Student: The target is a periplasmic binding protein from Enterobacterales, and the binder is a nanobody, numbered sequentially along its chain.

Target sequence: MSWEEWPLGISSGRYDAALVNIAVTEDRKKKYDFATYRTDSLAFSVRENSPIRQIHDARDLSGLKVVVGSGTNQERILLDWNAQNKRQHLPEATPVYLTDDAAVNLALLSGRVDVLFGPQAAASYKAALTGQTRVVGLGPKLAQVAVTTKKGNGLVYALQAALNSSIKNGTYQQVMTRWGEQKEAVTVSQVNPPGITY

Starting nanobody: QVQLQESGGGLVQAGGSLRLSCAASGTDFIIIWSGWYRQAPGKERELVASINITGRIYYADSVKGRFTISRDNAKNTVYLQMNSLKPEDTAVYYCAVIPRGLTPDSGSQLYWGQGTQVTVSS

A model of the two together, with the target as the first chain:
């Protein structure tokens, strides 16, 4: 199941659950049920020689060109930060929608764009691997990543119980360690926890 | 706290040049964005030029090719070189900056100068 297919696949009943790295948001909780299985965070990256020292809040993005993926939570955060800047009469950031990783990297390193806003783990890995970029801040919201079901059919509680059983018996920790995701581990699966708001 | 001092305005003949300066003073900040706005009588204030921390520059269409924004980071000063001035450039010109404090509680927003009059006579 692709990222593009999960909303219709769940709502139509074609699939009972989706595990395609779906973050819990308050808007999505209106239509779906969630059982969490890990955390994730978003990061701002710049080229290594950028004069940008930190990105802490919306004003730090004033006048910058920021690469985000269309339809992503980082896009929604960026647009909310632009609305905050606009209300305070501050310049907005310009979203740049590039989908090809090589094109994104070239644009960032050349200075045609100023910032990449995307998953923290990928940003930190690229920074460590290449030395050509660095992380200068985190997004304002910690994502809780969840298995997603149709709302109200009760399946989410069975999935929560299975996740919590695997946490208690050690299987969950073995899987997280095998895939190098132990820093993103949870200690308990939660149903419909507080999600990202926009 | 950031204080802005504009200078360089005045009266000039059409076709002439002026250079505006905006010096930011205060403690424990860096400037992440600087802009020049102008406001003619009976009109809304408009952004004419800006420069951000990465050096990305914006110009309004009405001034492209005639105005040049620049900065001296060591002096916390932003400049607007205005060439080929026209009577329609007559306005009060305002410097505006976004400072970023070096301490956690320096949540300053957009700071404005008091403005400097530019008058272009035909």
């Amino acid at each position: 199941m692709s990222w593009e297919e999960w909303p219709l696949g769940i709502s139509s009943g074609r699939y009972d659950a989706a595990l395609v790295n779906i973050a819990v948001t308050e808007d999505r909780k209106k239509k779906y049920d969630f059982a969490t299985y890990r955390t994730d965070s978003l990061a701002f990256s710049v080229r290594e020689n950028s004069p940008i020292r930190q990105i802490h809040d919306a004003r730090d993005l004033s006048g910058l060109k920021v690469v985000v993926g269309s339809g992503t939570n980082q896009e929604r955060i960026l647009l909310d930060w632009n609305a905050q800047n606009k209300r305070q009469h501050l310049p907005e950031a310009t979203p740049v929608y590039l989908t090809d990783d090589a094109a994104v990297n070239l644009a960032l390193l050349s200075g045609r764009v100023d910032v990449l806003f995307g998953p923290q783990a990928a940003a930190s890995y690229k920074a460590a691997l290449t030395g050509q970029t660095r992380v200068v801040g985190l997004g304002p919201k910690l994502a809780q990543v969840a298995v997603t079901t149709k709302k109200g059919n009760g399946l989410v509680y069975a999935l929560q119980a299975a996740l919590n059983s695997s946490i208690k018996n050690g299987t969950y920790q073995q899987v997280m360690t095998r895939w190098g995701e132990q820093k993103e581990a949870v200690t308990v699966s939660q149903v419909n926890p507080p999600g990202i708001t926009y | 706290q950031v204080q802005l001092q504009e200078s360089g305005g005045g009266l000039v003949q059409a076709g002439g040049s002026l250079r505006l300066s905006c010096a930011a003073s205060g403690t424990d900040f860096i400037i992440i964005w600087s802009g020049w706005y102008r406001q003619a009588p009976g009109k809304e204030r408009e952004l004419v030029a800006s420069i951000n921390i990465t050096g990305r520059i914006y110009y309004a269409d009405s001034v492209k090719g005639r105005f040049t924004i620049s900065r001296d980071n060591a002096k916390n000063t932003v400049y607007l070189q205005m060439n080929s001035l026209k009577p329609e450039d007559t306005a009060v010109y305002y410097c505006a900056v976004i400072p970023r404090g070096l301490t956690p509680d320096s949540g300053s927003q957009l700071y404005w100068g008091q403005g400097t009059q530019v008058t272009v006579s035909s």

How does this design sit on the target?

Tutor: All the structures and binding effects here are model predictions, with no experiment behind them. In the binder's CDR2, Asn52 hydrogen-bonds to the backbone of target Gly63. Ile53 and Thr54 rest against target Pro51, and Thr54 also meets target Ile52 and hydrogen-bonds to Asp114. Binder Arg56 forms a salt bridge with that aspartate and hydrogen-bonds to the backbone of target Gly111 and Arg112.

In CDR1, Ile32 touches target Asp60, and Trp33 lies against target Pro91. In CDR3, Ile98 and Leu110 meet target Leu90, Arg100 pairs with target Asp57 and Asp60, and the Ser108 backbone bonds to target Arg59.

Student: What happens with binder Thr103 to Ser and Gly107 to Arg?

Tutor: Predicted binding is stronger, making this mutant the best design so far. Neither old CDR3 residue has a lasting contact. Now the Ser103 backbone hydrogen-bonds to target Gln54, and Arg107 lies against target His56, offering a long side chain where glycine has none. Either change could account for the gain, and both carry forward.

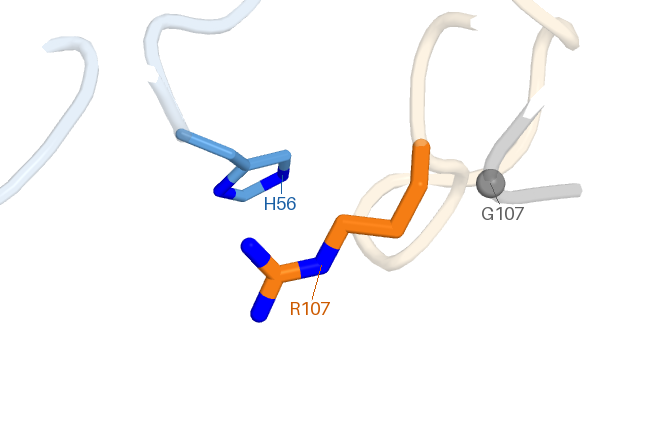
Gly107 to Arg beside target His56, with the old residue in gray, the new in orange and the target in blue. Here and below, any dashes link polar atoms that lie close in one sampled model; some don't hold up in repeat predictions, and the text doesn't count them.

Student: And Ser50 to Arg with Arg100 to Lys?

Tutor: This mutant is much less likely to bind, by the model. Arg50 presses on target Pro91, which serine only grazes, while Lys100 keeps arginine's contact with target Gln54 and its salt bridge to Asp60. Binder Thr54 loses touch with target Leu64, but other contacts appear, so the size of the drop is unexplained.

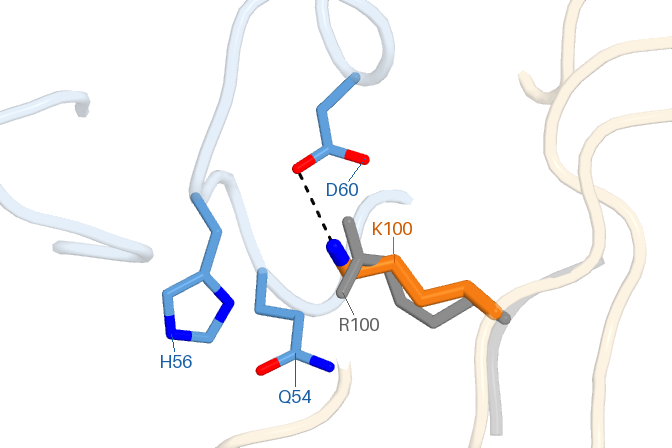
Arg100 to Lys near target Gln54, His56 and Asp60.

Student: What about Arg56 to Ser alone?

Tutor: Predicted binding is far weaker, and the mutant cannot be placed reliably. Arginine's long side chain ends in a positive group with several hydrogen-bond donors, which suits target Asp114 and the backbone of Gly111 and Arg112, despite the like charge of nearby Lys65. Serine probably lacks the reach and charge to replace it.

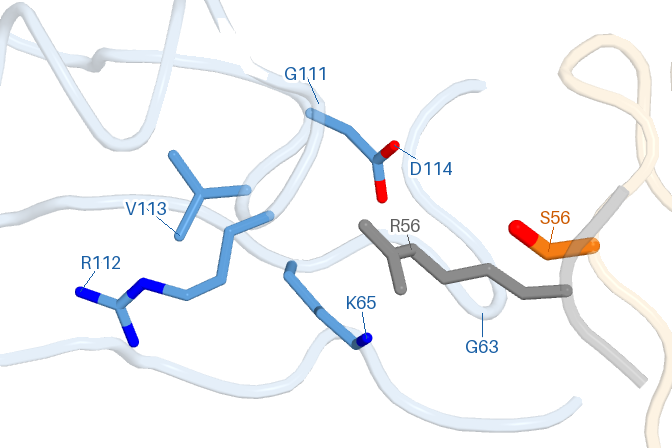
Arg56 to Ser among target Lys65, Gly111, Arg112 and Asp114.

Student: Suppose Arg56 to Ser comes with Pro104 to Ser?

Tutor: The pair is predicted to be strongly deleterious. It removes the same arginine and may also loosen CDR3, where the Pro104 backbone bonds to target His56. With no dependable structure, the second change's contribution is unclear, but it brings no rescue.

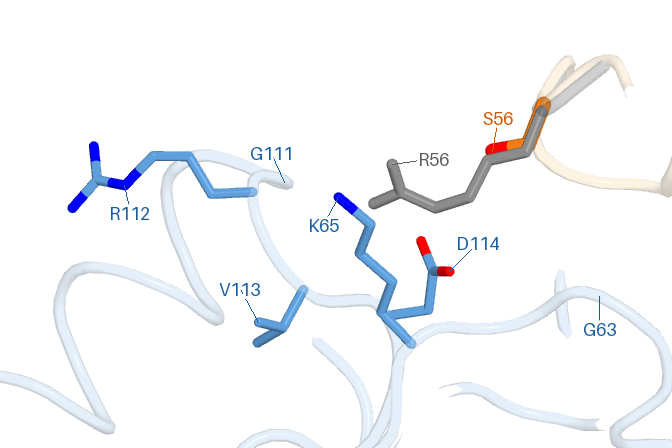
Arg56 to Ser beside target Gly111, Arg112 and Asp114, with the mutant overlaid on the earlier pose.

Student: How do Ile53 to Tyr and Thr54 to Ile fare?

Tutor: Predicted binding is greatly reduced. In the best design so far, Ile53 fits against target Pro51 and Ile52, while Thr54 touches target Ile52 and Leu64 and bonds to Asp114. Both replacements are larger and may crowd this patch, though the mutant's placement is uncertain and neither change is isolated.

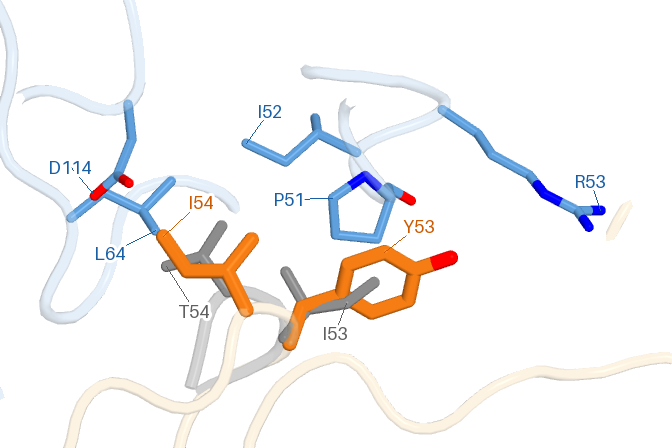
Ile53 to Tyr and Thr54 to Ile near target Pro51, Ile52, Leu64 and Asp114.

Student: What of Arg56 to Gln with Asp105 to His?

Tutor: By the model, binding is far less likely. Neutral Gln56 only brushes target Gly63, Lys65 and Asp114, without arginine's salt bridge or hydrogen bonds. Position 105 skims target His56 before and after. The binder also shifts, losing CDR3 contacts with target Gln54 and His56, which suggests that Arg56 helps hold it in position.

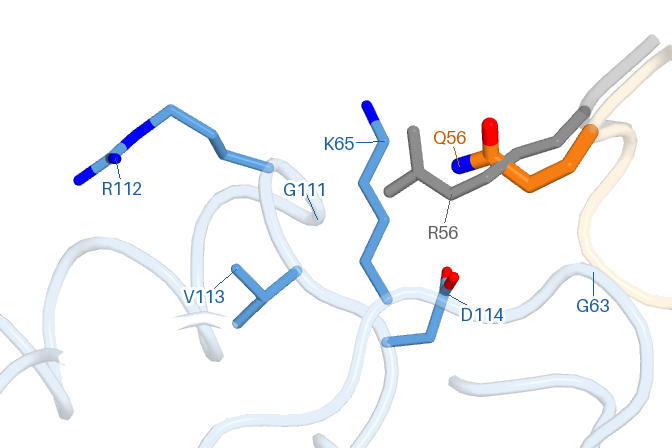
Arg56 to Gln near target Gly63, Lys65 and Asp114.

Student: And Thr54 to Asn with Ser108 to Gly?

Tutor: Predicted binding is much weaker, and no clear arrangement emerges. Asparagine puts a polar amide where threonine meets the nonpolar target Ile52 and Leu64. Glycine removes the Ser108 hydroxyl that bonds to target Arg59 and Asp60. Either could be costly.

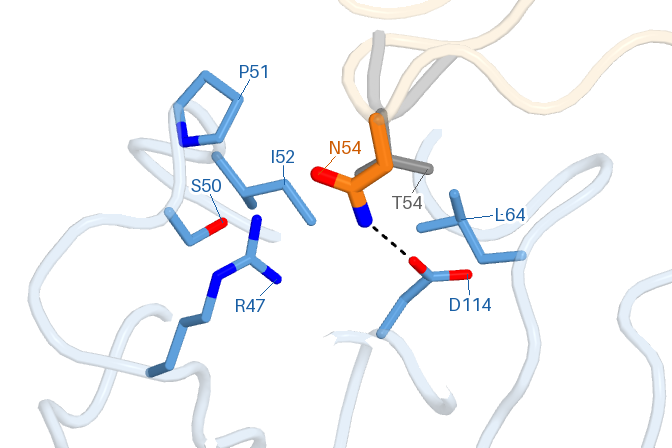
Thr54 to Asn beside target Ile52, Leu64 and Asp114.

Student: What does Asn52 to Tyr do?

Tutor: It is predicted to be highly deleterious. The compact asparagine sits close enough to bond to the backbone of target Gly63. A tyrosine ring probably needs more room than that, although there is no trustworthy structure to confirm a clash.

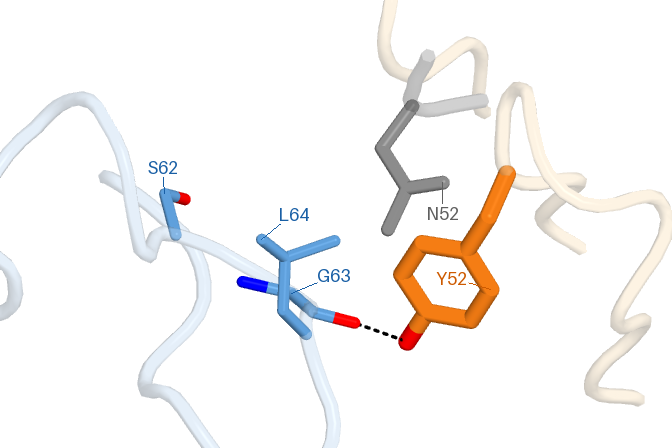
Asn52 to Tyr by target Ser62, Gly63 and Leu64.

Student: How about Asn52 to Leu with Ser108 to Glu?

Tutor: Predicted binding is sharply reduced, and the docking is unresolved. Leucine's side chain cannot bond to target Gly63. Glutamate might suit target Arg59, but it also brings negative charge toward Asp60, whereas serine bonds to both. Their separate effects are unknown.

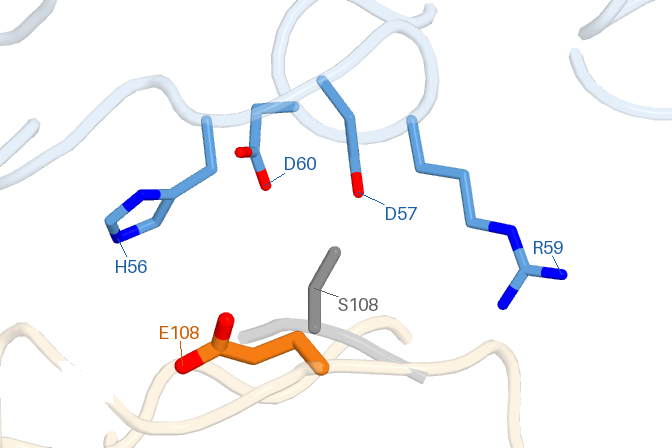
Ser108 to Glu near target Asp57, Arg59 and Asp60.

Student: And Ile32 to Leu with Asn52 to Ser?

Tutor: Predicted binding is about unchanged, so neither is kept. Leu32 touches target Asp60 as isoleucine does. Ser52 gives up the bond to target Gly63 and only skims Ser62 and Leu64, while binder Trp33 and Tyr37 gain contacts with target Ser62 and His89, respectively. Being small and polar may matter more at position 52 than that particular bond.

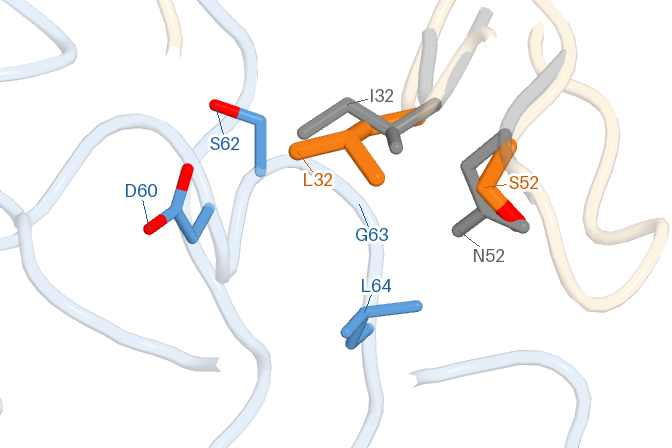
Ile32 to Leu and Asn52 to Ser with target Asp60, Ser62, Gly63 and Leu64.

Student: What about Arg56 to Gln by itself?

Tutor: The model makes this mutant far less likely to bind and finds no settled position for it. Glutamine can donate hydrogen bonds, but it is shorter than arginine and cannot form the salt bridge to target Asp114. Polarity alone seems insufficient.

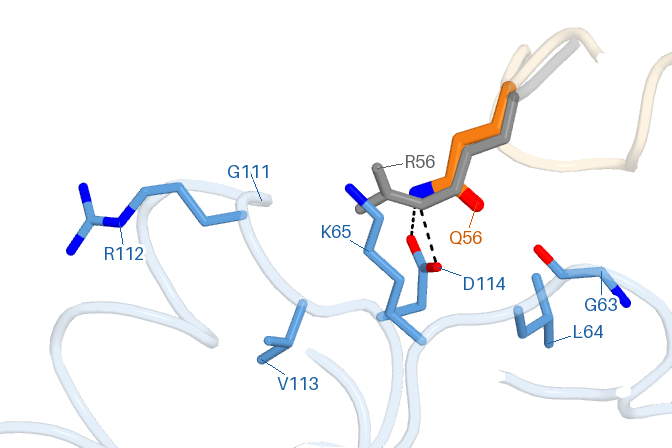
Arg56 to Gln among target Lys65, Gly111, Arg112 and Asp114.

Student: And Ser50 to Asn with Arg56 to Lys?

Tutor: Predicted binding is far weaker, with no reliable placement. Lysine keeps the charge but lacks arginine's flat, forked tip, which may be needed to engage target Asp114 and the loop backbone together. Ser50 has only a glancing contact with target Pro91, yet its change could contribute too.

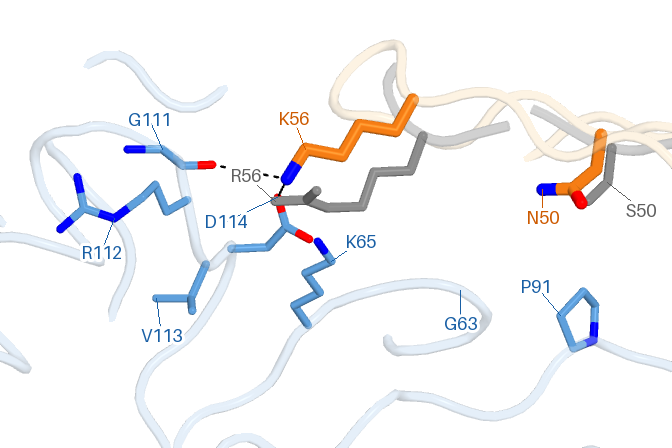
Ser50 to Asn and Arg56 to Lys with target Pro91, Gly111, Arg112 and Asp114.

Student: What happens with Thr54 to Val?

Tutor: Predicted binding is improved, and this becomes the best design so far. Valine has threonine's shape, with a methyl in place of the hydroxyl. It gives up the hydrogen bond to target Asp114, keeps contact with Ile52 and Leu64, and adds Pro51. This patch apparently prefers a small nonpolar group. That fits the earlier mutants with larger isoleucine and polar asparagine, though each carries a second change.

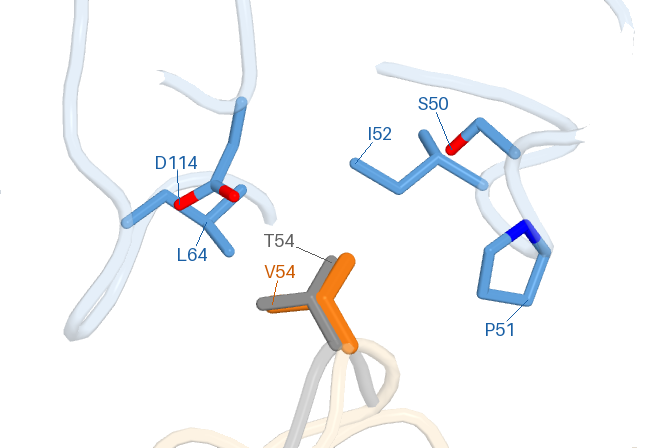
Thr54 to Val beside target Pro51, Ile52, Leu64 and Asp114.

Student: How about Asp28 to Ser with Tyr58 to Thr?

Tutor: Together they are predicted to be roughly neutral, and neither carries forward. Position 28 has no persistent contact either way. Thr58 gains a contact with target Pro91, and binder Asn52 adds a bond to the backbone of target Ser62, but these extra contacts bring no clear benefit.

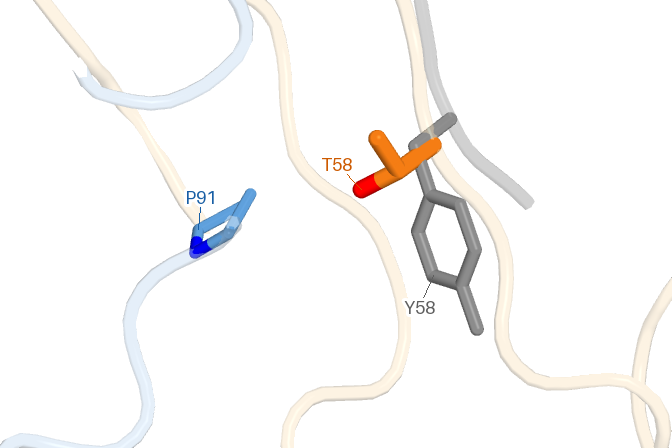
Tyr58 to Thr near target Pro91.

Student: And Tyr58 to Thr with Ile98 to Leu?

Tutor: Predicted binding is weaker. Thr58 makes no steady contact this time. Ile98 spans target Arg59 and Leu90, whereas leucine keeps only Arg59, and other CDR3 contacts with target Gln54, His56 and Asp60 are lost. Since Thr58 is tolerated in the previous mutant, leucine's different branching is the likelier cause, though it is not tested alone.

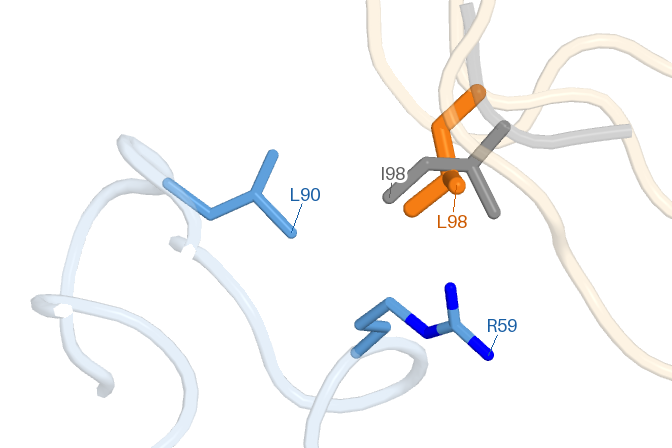
Ile98 to Leu beside target Arg59 and Leu90.

Student: What about Asn52 to Val with Ser108 to Tyr?

Tutor: This combination is predicted to be very deleterious. Valine removes the amide that bonds to target Gly63, and tyrosine puts a large ring where serine bonds to target Asp60. Lost bonds and crowding are both plausible, but the modelled complex is too uncertain to decide.

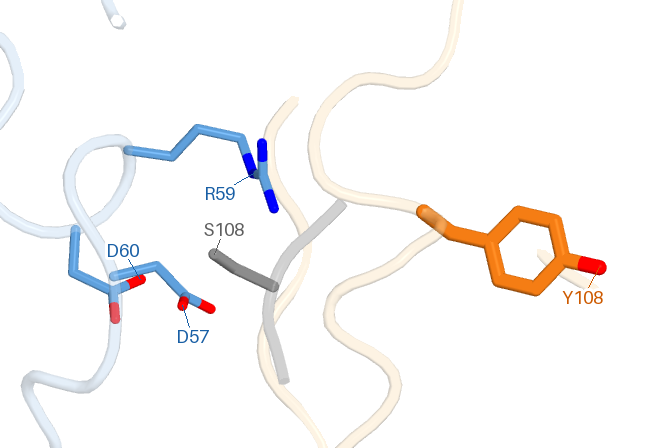
Ser108 to Tyr near target Asp57, Arg59 and Asp60, overlaid on the earlier pose.

Student: And Trp33 to Leu with Pro99 to Ala?

Tutor: This mutant is more likely to bind, by the model, so both changes join the best design so far. Trp33 lies against target Leu90 and Pro91, while the smaller leucine meets Ser62 and Pro91. Binder Ile32 loses its contact with target Asp60. Position 99 has no stable contact before or after. Leucine may fit more easily, or alanine may relax CDR3; the contacts do not settle it.

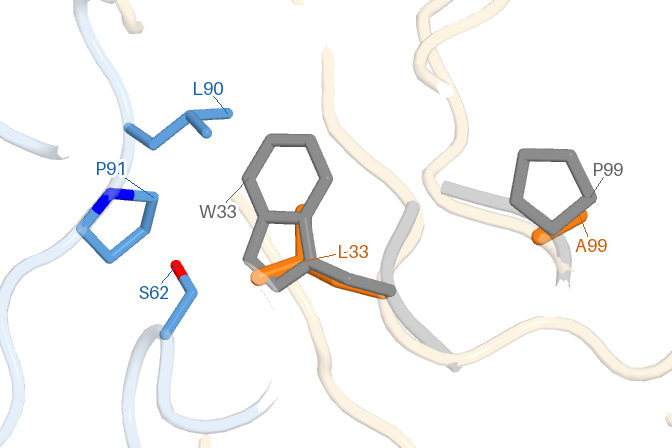
Trp33 to Leu and Pro99 to Ala with target Ser62, Leu90 and Pro91.

Student: How do Asn52 to Tyr and Ile98 to His fare?

Tutor: Predicted binding is greatly reduced, and no convincing complex forms. Asn52 now bonds to the backbone of both target Ser62 and Gly63, and tyrosine there is already costly alone in an earlier mutant. Histidine puts a polar ring where Ile98 meets target Arg59 and Leu90, but any added cost is unknown.

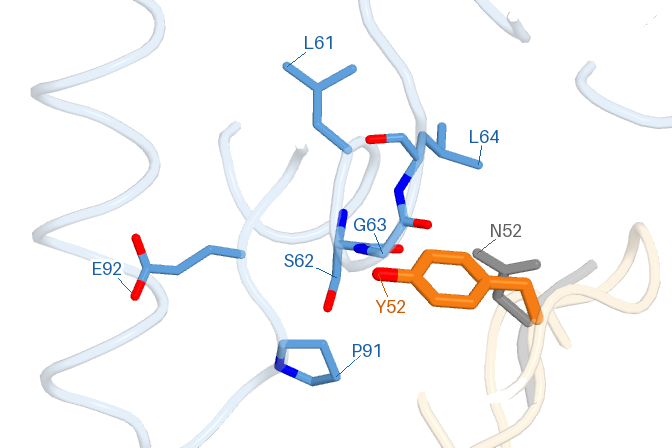
Asn52 to Tyr near target Ser62, Gly63 and Leu64, overlaid on the earlier pose.

Student: Which design is best overall?

Tutor: The one combining Trp33 to Leu, Thr54 to Val, Pro99 to Ala, Thr103 to Ser and Gly107 to Arg. Its predicted binding is far stronger than the starting design's, and its interface is modelled with confidence.

Final nanobody: QVQLQESGGGLVQAGGSLRLSCAASGTDFIIILSGWYRQAPGKERELVASINIVGRIYYADSVKGRFTISRDNAKNTVYLQMNSLKPEDTAVYYCAVIARGLSPDSRSQLYWGQGTQVTVSS

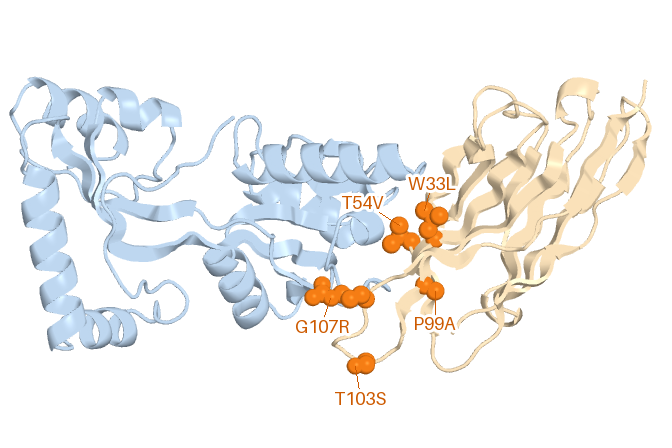
The final complex, with the target pale blue, the binder pale orange and the changed side chains as orange spheres.

Student: So what does this target want from a binder?

Tutor: The predictions favor a closely fitted CDR2. That means arginine at 56 for target Asp114 and the backbone of Gly111 and Arg112, and a small polar residue at 52, such as asparagine, beside target Ser62 and Gly63. They also favor keeping Ile53 and placing compact, nonpolar valine at 54 against target Pro51, Ile52 and Leu64.

Around that core, the favored design covers target Leu90 and Pro91 with aliphatic side chains: Ile98, Leu33 and framework Leu47. Its CDR3 meets the polar stretch with Arg100 at target Gln54, Arg107 at His56 and Ser108 at Asp60, although the evidence for these CDR3 residues and Leu33 comes from paired changes.

The predictions argue most clearly against replacing Arg56 or putting tyrosine at 52. More tentatively, they discourage nonpolar residues at 52, extra bulk at 53 and 54, and replacing Ile98 or Ser108.